Shaping a minibinder for phosphoglycerate kinase

Our target was a protein identified as phosphoglycerate kinase, and the sequence used may represent just one domain of it. The binding site combined a stretch of beta strands, rich in aromatic side chains, with neighbouring loops that carry both nonpolar and acidic residues.

Target sequence: MGLDMYAYATADTFDAEVDFIPKTAAEIAYWRKHPNLHGWMEKLYYAKGGHDIDFNCANVALTVEDLDRLEADIRAKALPFTEGFFFGESDGSEVEGDLAFIVAARAAIVEGKTVFYTAWW

Starting binder sequence: QKQQIISEITSLLSELEILLKALYAELAEEPAKGNSKAVFEIGQQIFEVKKAYRKLEKILSELEASQ

Structure prediction before any mutation:
Amino acid sequence: MGLDMYAYATADTFDAEVDFIPKTAAEIAYWRKHPNLHGWMEKLYYAKGGHDIDFNCANVALTVEDLDRLEADIRAKALPFTEGFFFGESDGSEVEGDLAFIVAARAAIVEGKTVFYTAWW
Amino acid sequence: QKQQIISEITSLLSELEILLKALYAELAEEPAKGNSKAVFEIGQQIFEVKKAYRKLEKILSELEASQ
Repeated sequence: MGLDMYAYATADTFDAEVDFIPKTAAEIAYWRKHPNLHGWMEKLYYAKGGHDIDFNCANVALTVEDLDRLEADIRAKALPFTEGFFFGESDGSEVEGDLAFIVAARAAIVEGKTVFYTAWW
Repeated sequence: QKQQIISEITSLLSELEILLKALYAELAEEPAKGNSKAVFEIGQQIFEVKKAYRKLEKILSELEASQ
């Protein structure tokens, strides 16, 4: 009961940046109840043409350009205010974990992997 | 007949709804941090079932609109 959030890296390749189904993946980050990050990812998902109505168990890939923009928004404290019934609240304590994810994600992309985000509640 | 096909698709949609409820229940039973592989696998299964559901809904809508 509550928003669980995951970032993964996969060696699988896809023709699309949303709604793909990887067969294998390794977890590179986990958050619980960080709704403002989830909201940022949700905007990205639909901007890339995602089809899932509630962005639940659906995947969105993050490119280097996406990571650049995300890092800037994290550092500027500009993640979109987001709320949901089970989402909890982002309180600013997440910044170090958010930035650690950025480092891990960039490293995975240098290794030729696809980084993606998914969440459920 | 079209009516029979519509009835069969409606039944399949109901079965997928039951499957989705079971998969979400299974997902909620896995500790998120301790069961990363299981969470990943169940999550992808949920997305696949949701995708199949959406395709069947589209087919049903087209059949009903063809009258």

The binder had 67 residues and met the site with two helices. Every structure and every shift in binding described here was computed, and none was measured. A script chose the changes, and each candidate was built on the best design so far, the current lead, and compared with it.

1. S36K came out ahead in the prediction. In the binder's second helix, Ser36 had made a hydrogen bond to Glu27, on a target strand. Lysine packed against that glutamate and formed a salt bridge with it, so the gain probably came from adding reach and a positive charge opposite an acid. This candidate became the current lead.

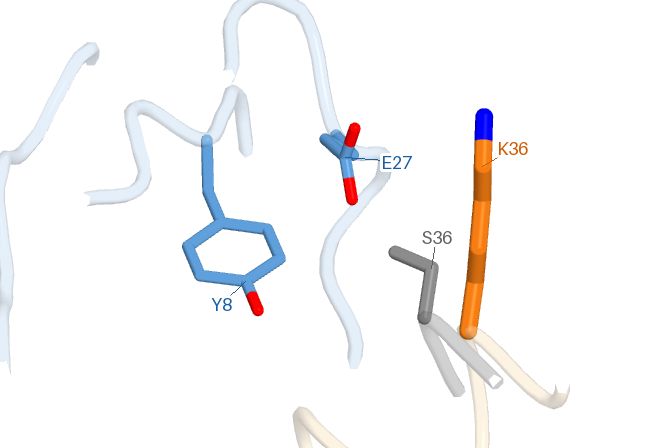
S36K beside target Tyr8 and Glu27, with the old side chain in gray, the new one in orange and the target's residues in blue. In every panel, a dashed line is a polar contact in that particular model; the text goes by what most predictions agree on, which may be fewer bonds.

2. L27F was strongly disfavored by the calculation. Leu27, in the binder's first helix, had rested against target Trp120. Phenylalanine kept that contact and also reached target Cys57, but the binder's Tyr24 lost its hydrogen bond to Asn56 and its packing against Asn56 and Cys57. The larger ring seems to have crowded out a useful neighbour, and we kept leucine.

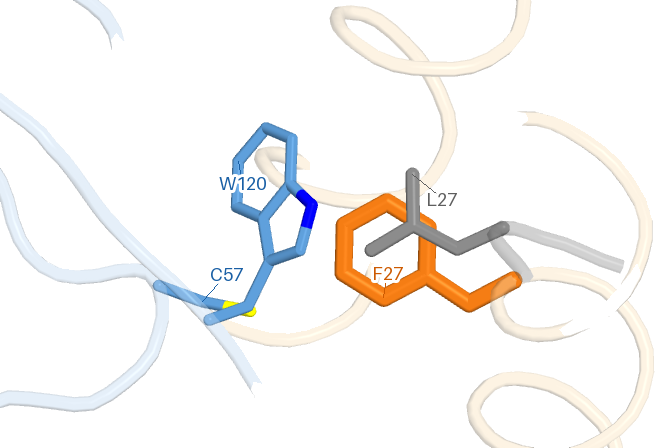
L27F with target Cys57 and Trp120.

3. Q3H left predicted binding essentially unchanged. Position 3 lies near the beginning of the first helix, and neither glutamine nor histidine made steady contact with the target from there. The current lead stood.

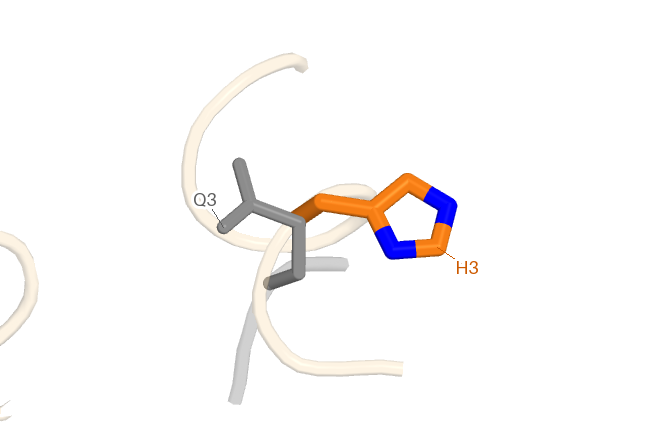
Q3H, with no target residue near enough to be drawn.

4. F40H came out far behind in the prediction. The binder's Phe40, in the second helix, had been nestled between the target's strand residues Tyr8 and Phe116 and the loop from Pro22 to Ala25. With histidine there was no reliable pose from which to read new contacts. A smaller, more polar ring is plausibly a poor filling for this largely nonpolar pocket, and the change was dropped.

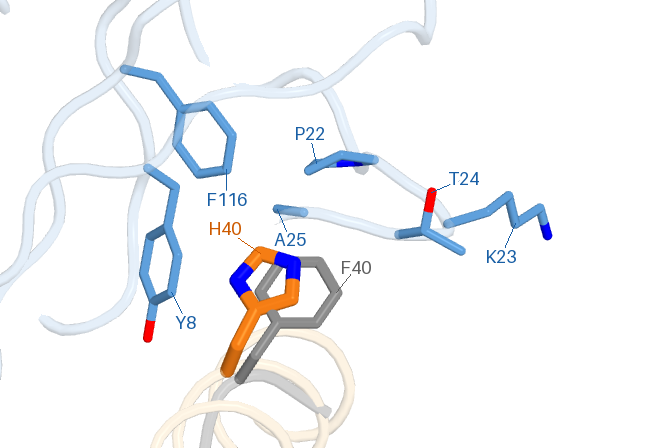
F40H laid onto the earlier design's pose, among target Tyr8, Pro22, Lys23, Thr24, Ala25 and Phe116.

5. K50L was predicted to destabilize the complex severely. From the second helix, Lys50 had formed salt bridges with Asp52 and Asp54 in a target loop, plus a hydrogen bond to the backbone of Asn56. Leucine can do none of this, and the variant could not be placed with confidence. The acidic loop appears to need a positive partner, and the lysine stayed.

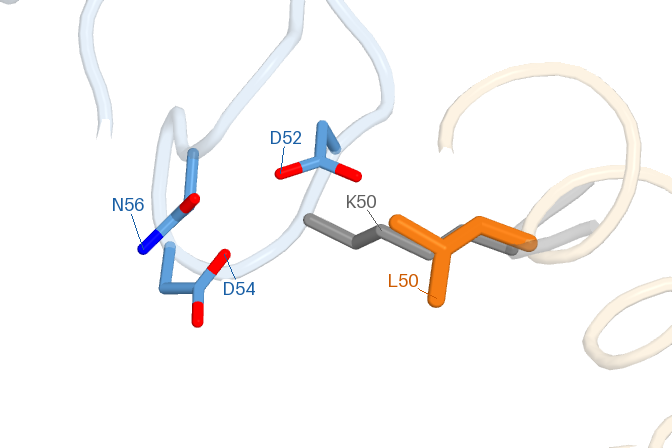
K50L overlaid on the earlier design's pose, near target Asp52, Asp54 and Asn56.

6. With F40M, predicted binding was weaker. Methionine still touched target Tyr8, but it gave up the phenylalanine's contacts with Phe116 and the Pro22 to Ala25 loop. Being nonpolar was evidently not enough: the pocket seems to suit a broad, flat ring better than a slim, flexible chain. We retained Phe40.

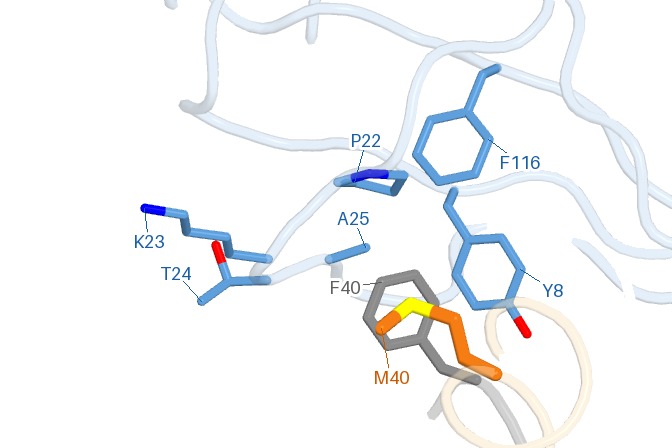
F40M with target Tyr8, Phe116 and the loop from Pro22 to Ala25.

7. E48W made the modelled interface deteriorate. Glu48, in the second helix, had leaned on Ile21 in a target loop, and tryptophan leaned on the same residue. The extra bulk found no new partner, though the contacts do not explain why it did harm. The change was set aside.

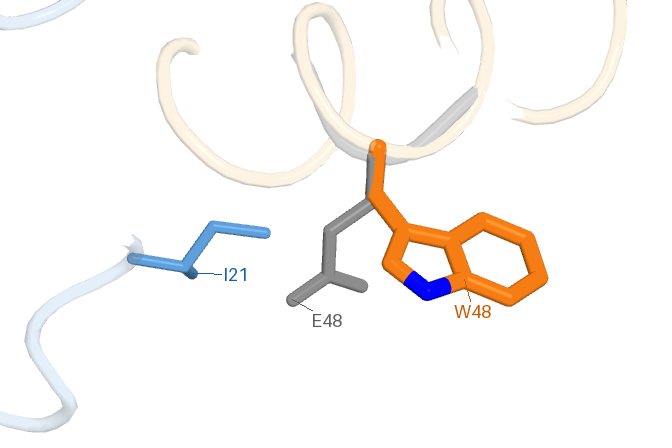
E48W next to target Ile21.

8. E48M finished level with the current lead in the prediction. Methionine, too, packed against target Ile21. This suggests that the glutamate's charge mattered little and that a flexible chain of either kind would serve where tryptophan had not. With nothing gained, Glu48 remained.

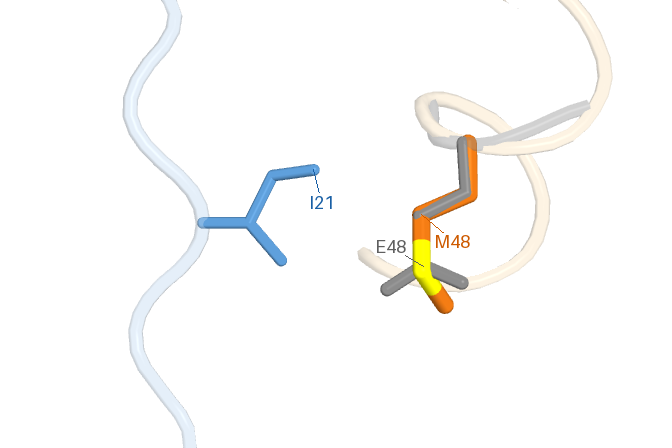
E48M next to target Ile21.

9. K51E was neither favored nor disfavored by the calculation. Lys51, in the second helix, had only grazed target Asp19 and Ile21, and glutamate only grazed target His51. Even a charge reversal passed unnoticed, presumably because this position sat at the rim, unlike the closely engaged Lys50 beside it. We did not carry it forward.

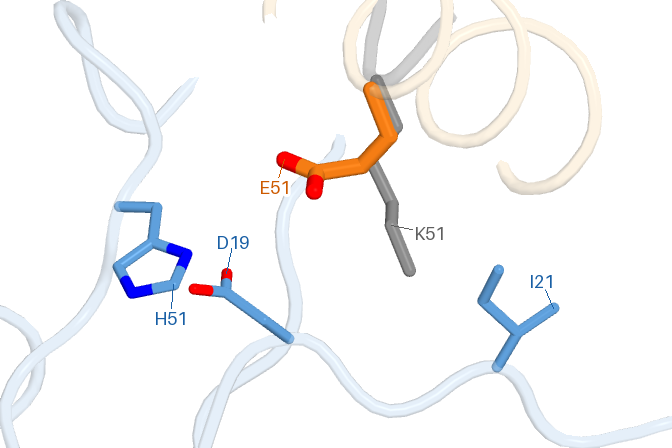
K51E near target Asp19, Ile21 and His51.

10. F47L came out behind in the prediction. In the current lead, Phe47 of the second helix had spanned the target's loops, touching Asp19, Ile21, Asp52, Cys57 and Ala58. Leucine held on to Ile21 alone, and the binder's Phe40 also lost touch with target Phe116. A new hydrogen bond from binder Lys51 to the backbone of Asp19 apparently could not repay the lost packing, so Phe47 stayed.

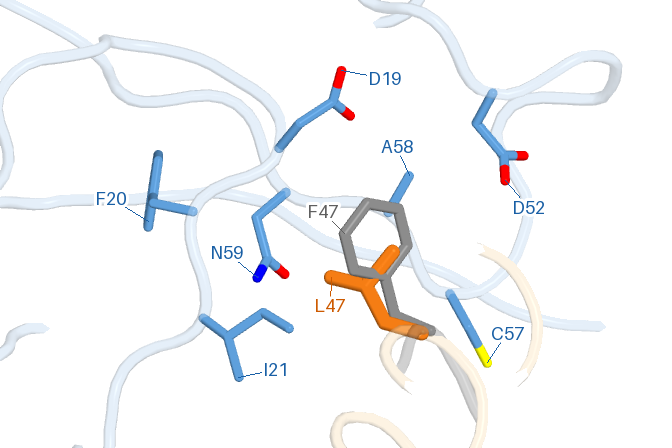
F47L among target Asp19, Phe20, Ile21, Asp52, Cys57, Ala58 and Asn59.

11. L60K made no real difference to predicted binding. Far along the second helix, neither leucine nor lysine had a lasting contact with the target, so the added charge had no partner there. The current lead was unchanged.

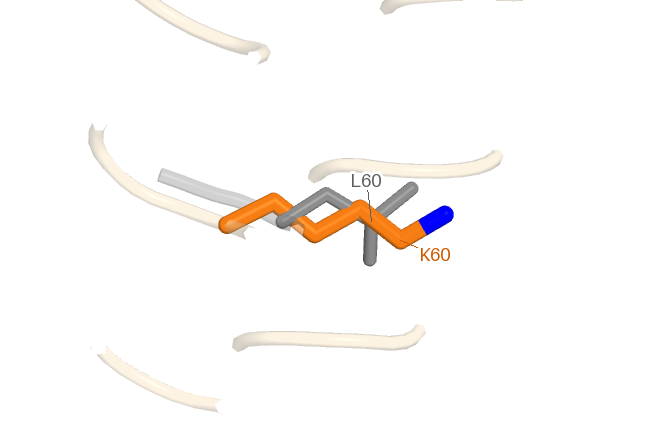
L60K, with no target residue within drawing range.

12. With Q44E, predicted binding was much weaker. Gln44, in the second helix, had packed against target Pro22 and made a hydrogen bond to Asn59. The glutamate variant gave no trustworthy pose. The two side chains have nearly the same shape, so the likely trouble was chemical: glutamate cannot donate a hydrogen bond as the amide can, and it brings negative charge to an already acidic surface. We kept glutamine.

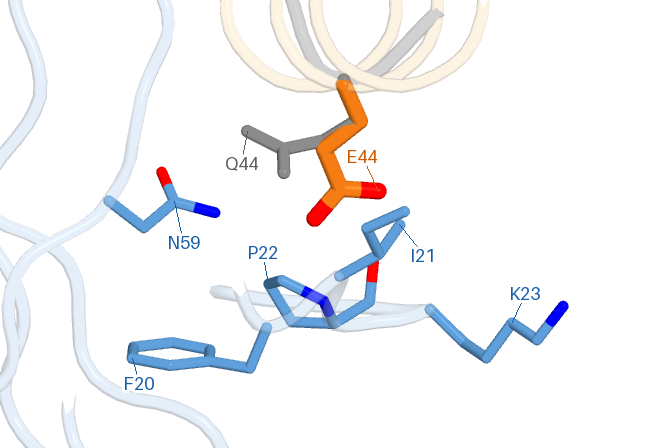
Q44E placed on the earlier design's pose, near the target's Phe20 to Lys23 stretch and Asn59.

13. F40Y was heavily disfavored by the calculation. Tyrosine kept the contacts with target Tyr8, Ala25 and Phe116 and made a hydrogen bond to the backbone of Pro22, while binder Arg54 gained a salt bridge to target Asp52. But the ring no longer packed against Pro22, Lys23 or Thr24, and binder Gln44 also lost its packing on Pro22. The hydroxyl may have disturbed a snug fit against the loop. Taken with histidine and methionine, this pointed to a pocket suited to phenylalanine's particular shape and nonpolar character, and Phe40 remained.

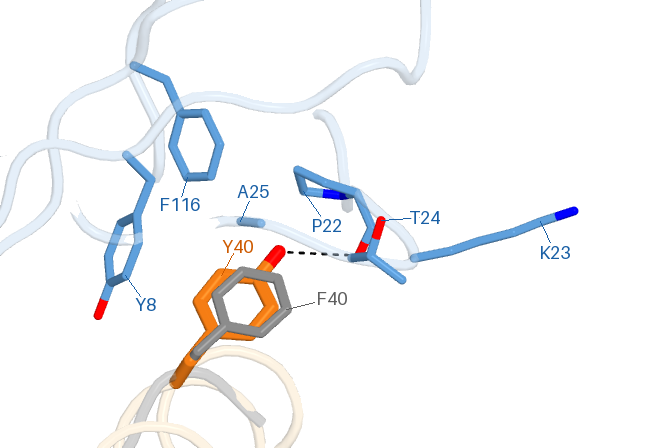
F40Y with target Tyr8, Pro22, Lys23, Thr24, Ala25 and Phe116.

14. G43M was predicted to stabilize the complex greatly. Gly43, in the second helix, had no side chain and scarcely reached target Cys57. Methionine packed against Cys57 and the strand residues Tyr6, Tyr8, Thr118 and Trp120, and the binder's Tyr24 now touched Trp120 as well. The glycine had probably left a hollow over the aromatic strands, which a flexible, nonpolar chain could fill. Methionine also generally supports a helix better. This candidate, carrying S36K + G43M, became the current lead.

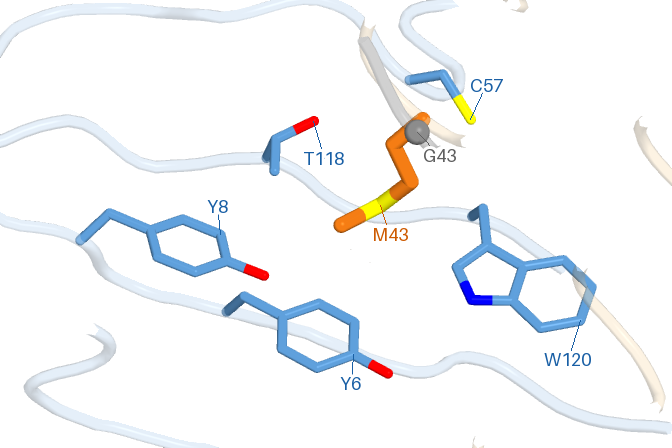
G43M among target Tyr6, Tyr8, Cys57, Thr118 and Trp120.

15. With K36Y, the modelled interface deteriorated sharply. Tyrosine packed against target Tyr8 and Glu27 but surrendered the lysine's salt bridge. Contacts shifted elsewhere too: binder Leu27 reached Cys57 and Pro31 reached Tyr6, while Val39 and Met43 came away from Tyr6 and Tyr24 lost its hydrogen bond to Asn56. The ring may have both removed a useful charge and nudged the binder out of place. We kept Lys36.

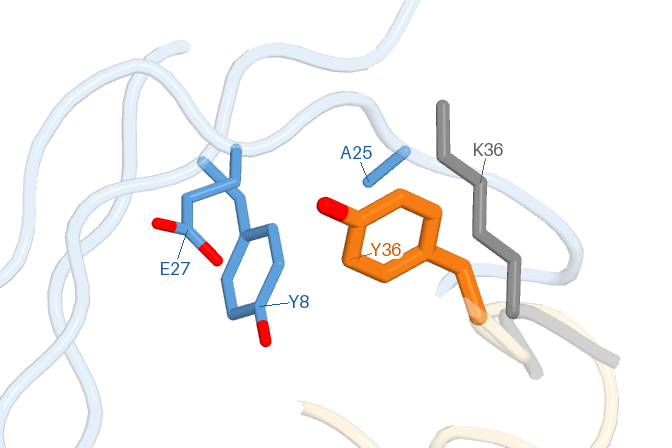
K36Y, with the old binder laid onto the new pose, near target Tyr8, Ala25 and Glu27.

16. P31K came out ahead in the prediction. Pro31, in the first helix, had only brushed target Tyr6. Lysine formed a salt bridge with Asp4, made a hydrogen bond to Tyr30 and packed against Trp120, all on the target's strands. It also came near the like charge of target Arg32, but the new contacts seem to have outweighed that cost. Removing a proline may have eased the helix as well. This candidate became the current lead.

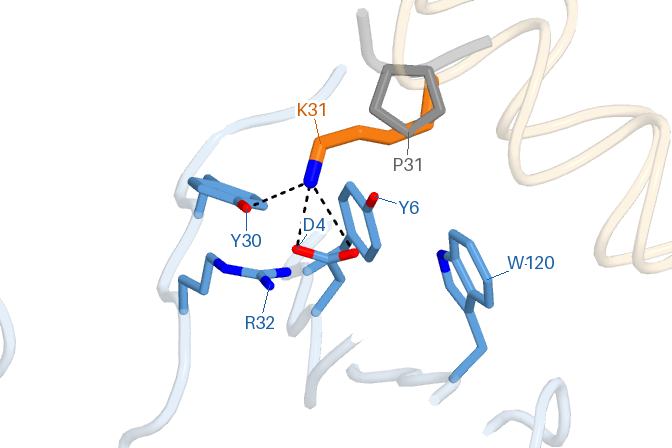
P31K with target Asp4, Tyr6, Tyr30, Arg32 and Trp120.

The best design overall therefore carried P31K + S36K + G43M. It came out far ahead of the starting design in the prediction, and its interface was modelled with confidence.

Final binder sequence: QKQQIISEITSLLSELEILLKALYAELAEEKAKGNKKAVFEIMQQIFEVKKAYRKLEKILSELEASQ

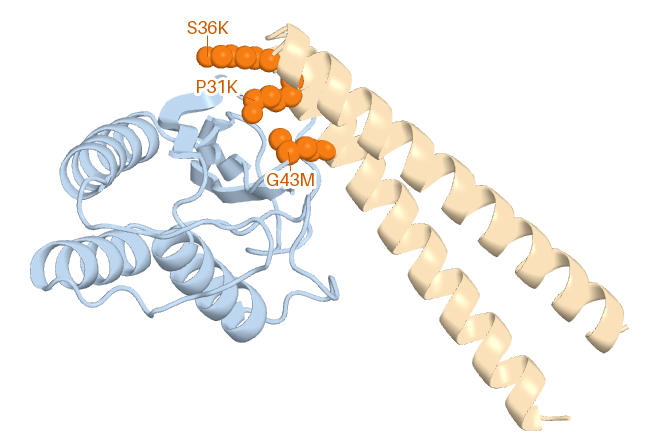
The whole final complex, with the target in pale blue, the binder in pale orange and the side chains that differ from the start as orange spheres.

So what does this target want from a binder? The predictions favor a closely fitted nonpolar core: phenylalanine at binder position 40 between the strands and the Pro22 loop, phenylalanine at 47 across the loops, and methionine at 43 over the aromatic strands. Beside these, they favor a modest leucine at 27, which seems to leave Tyr24 room to reach target Asn56. Around the core, they favor lysines facing the target's acids, with Lys31 at Asp4, Lys36 at Glu27 and Lys50 at Asp52 and Asp54, along with a neutral glutamine at 44 for Asn59.

The calculations argue against shrinking either phenylalanine, adding polarity at 40, putting an acid at 44, removing the charge at 50, or introducing large rings at 27, 36 or 48. The changes tried at 3, 51 and 60, which had little or no contact with the target, made no appreciable predicted difference. New contacts were not enough when they came at the expense of existing ones, and the largest predicted gain came from filling apparently empty space while preserving the contacts around it.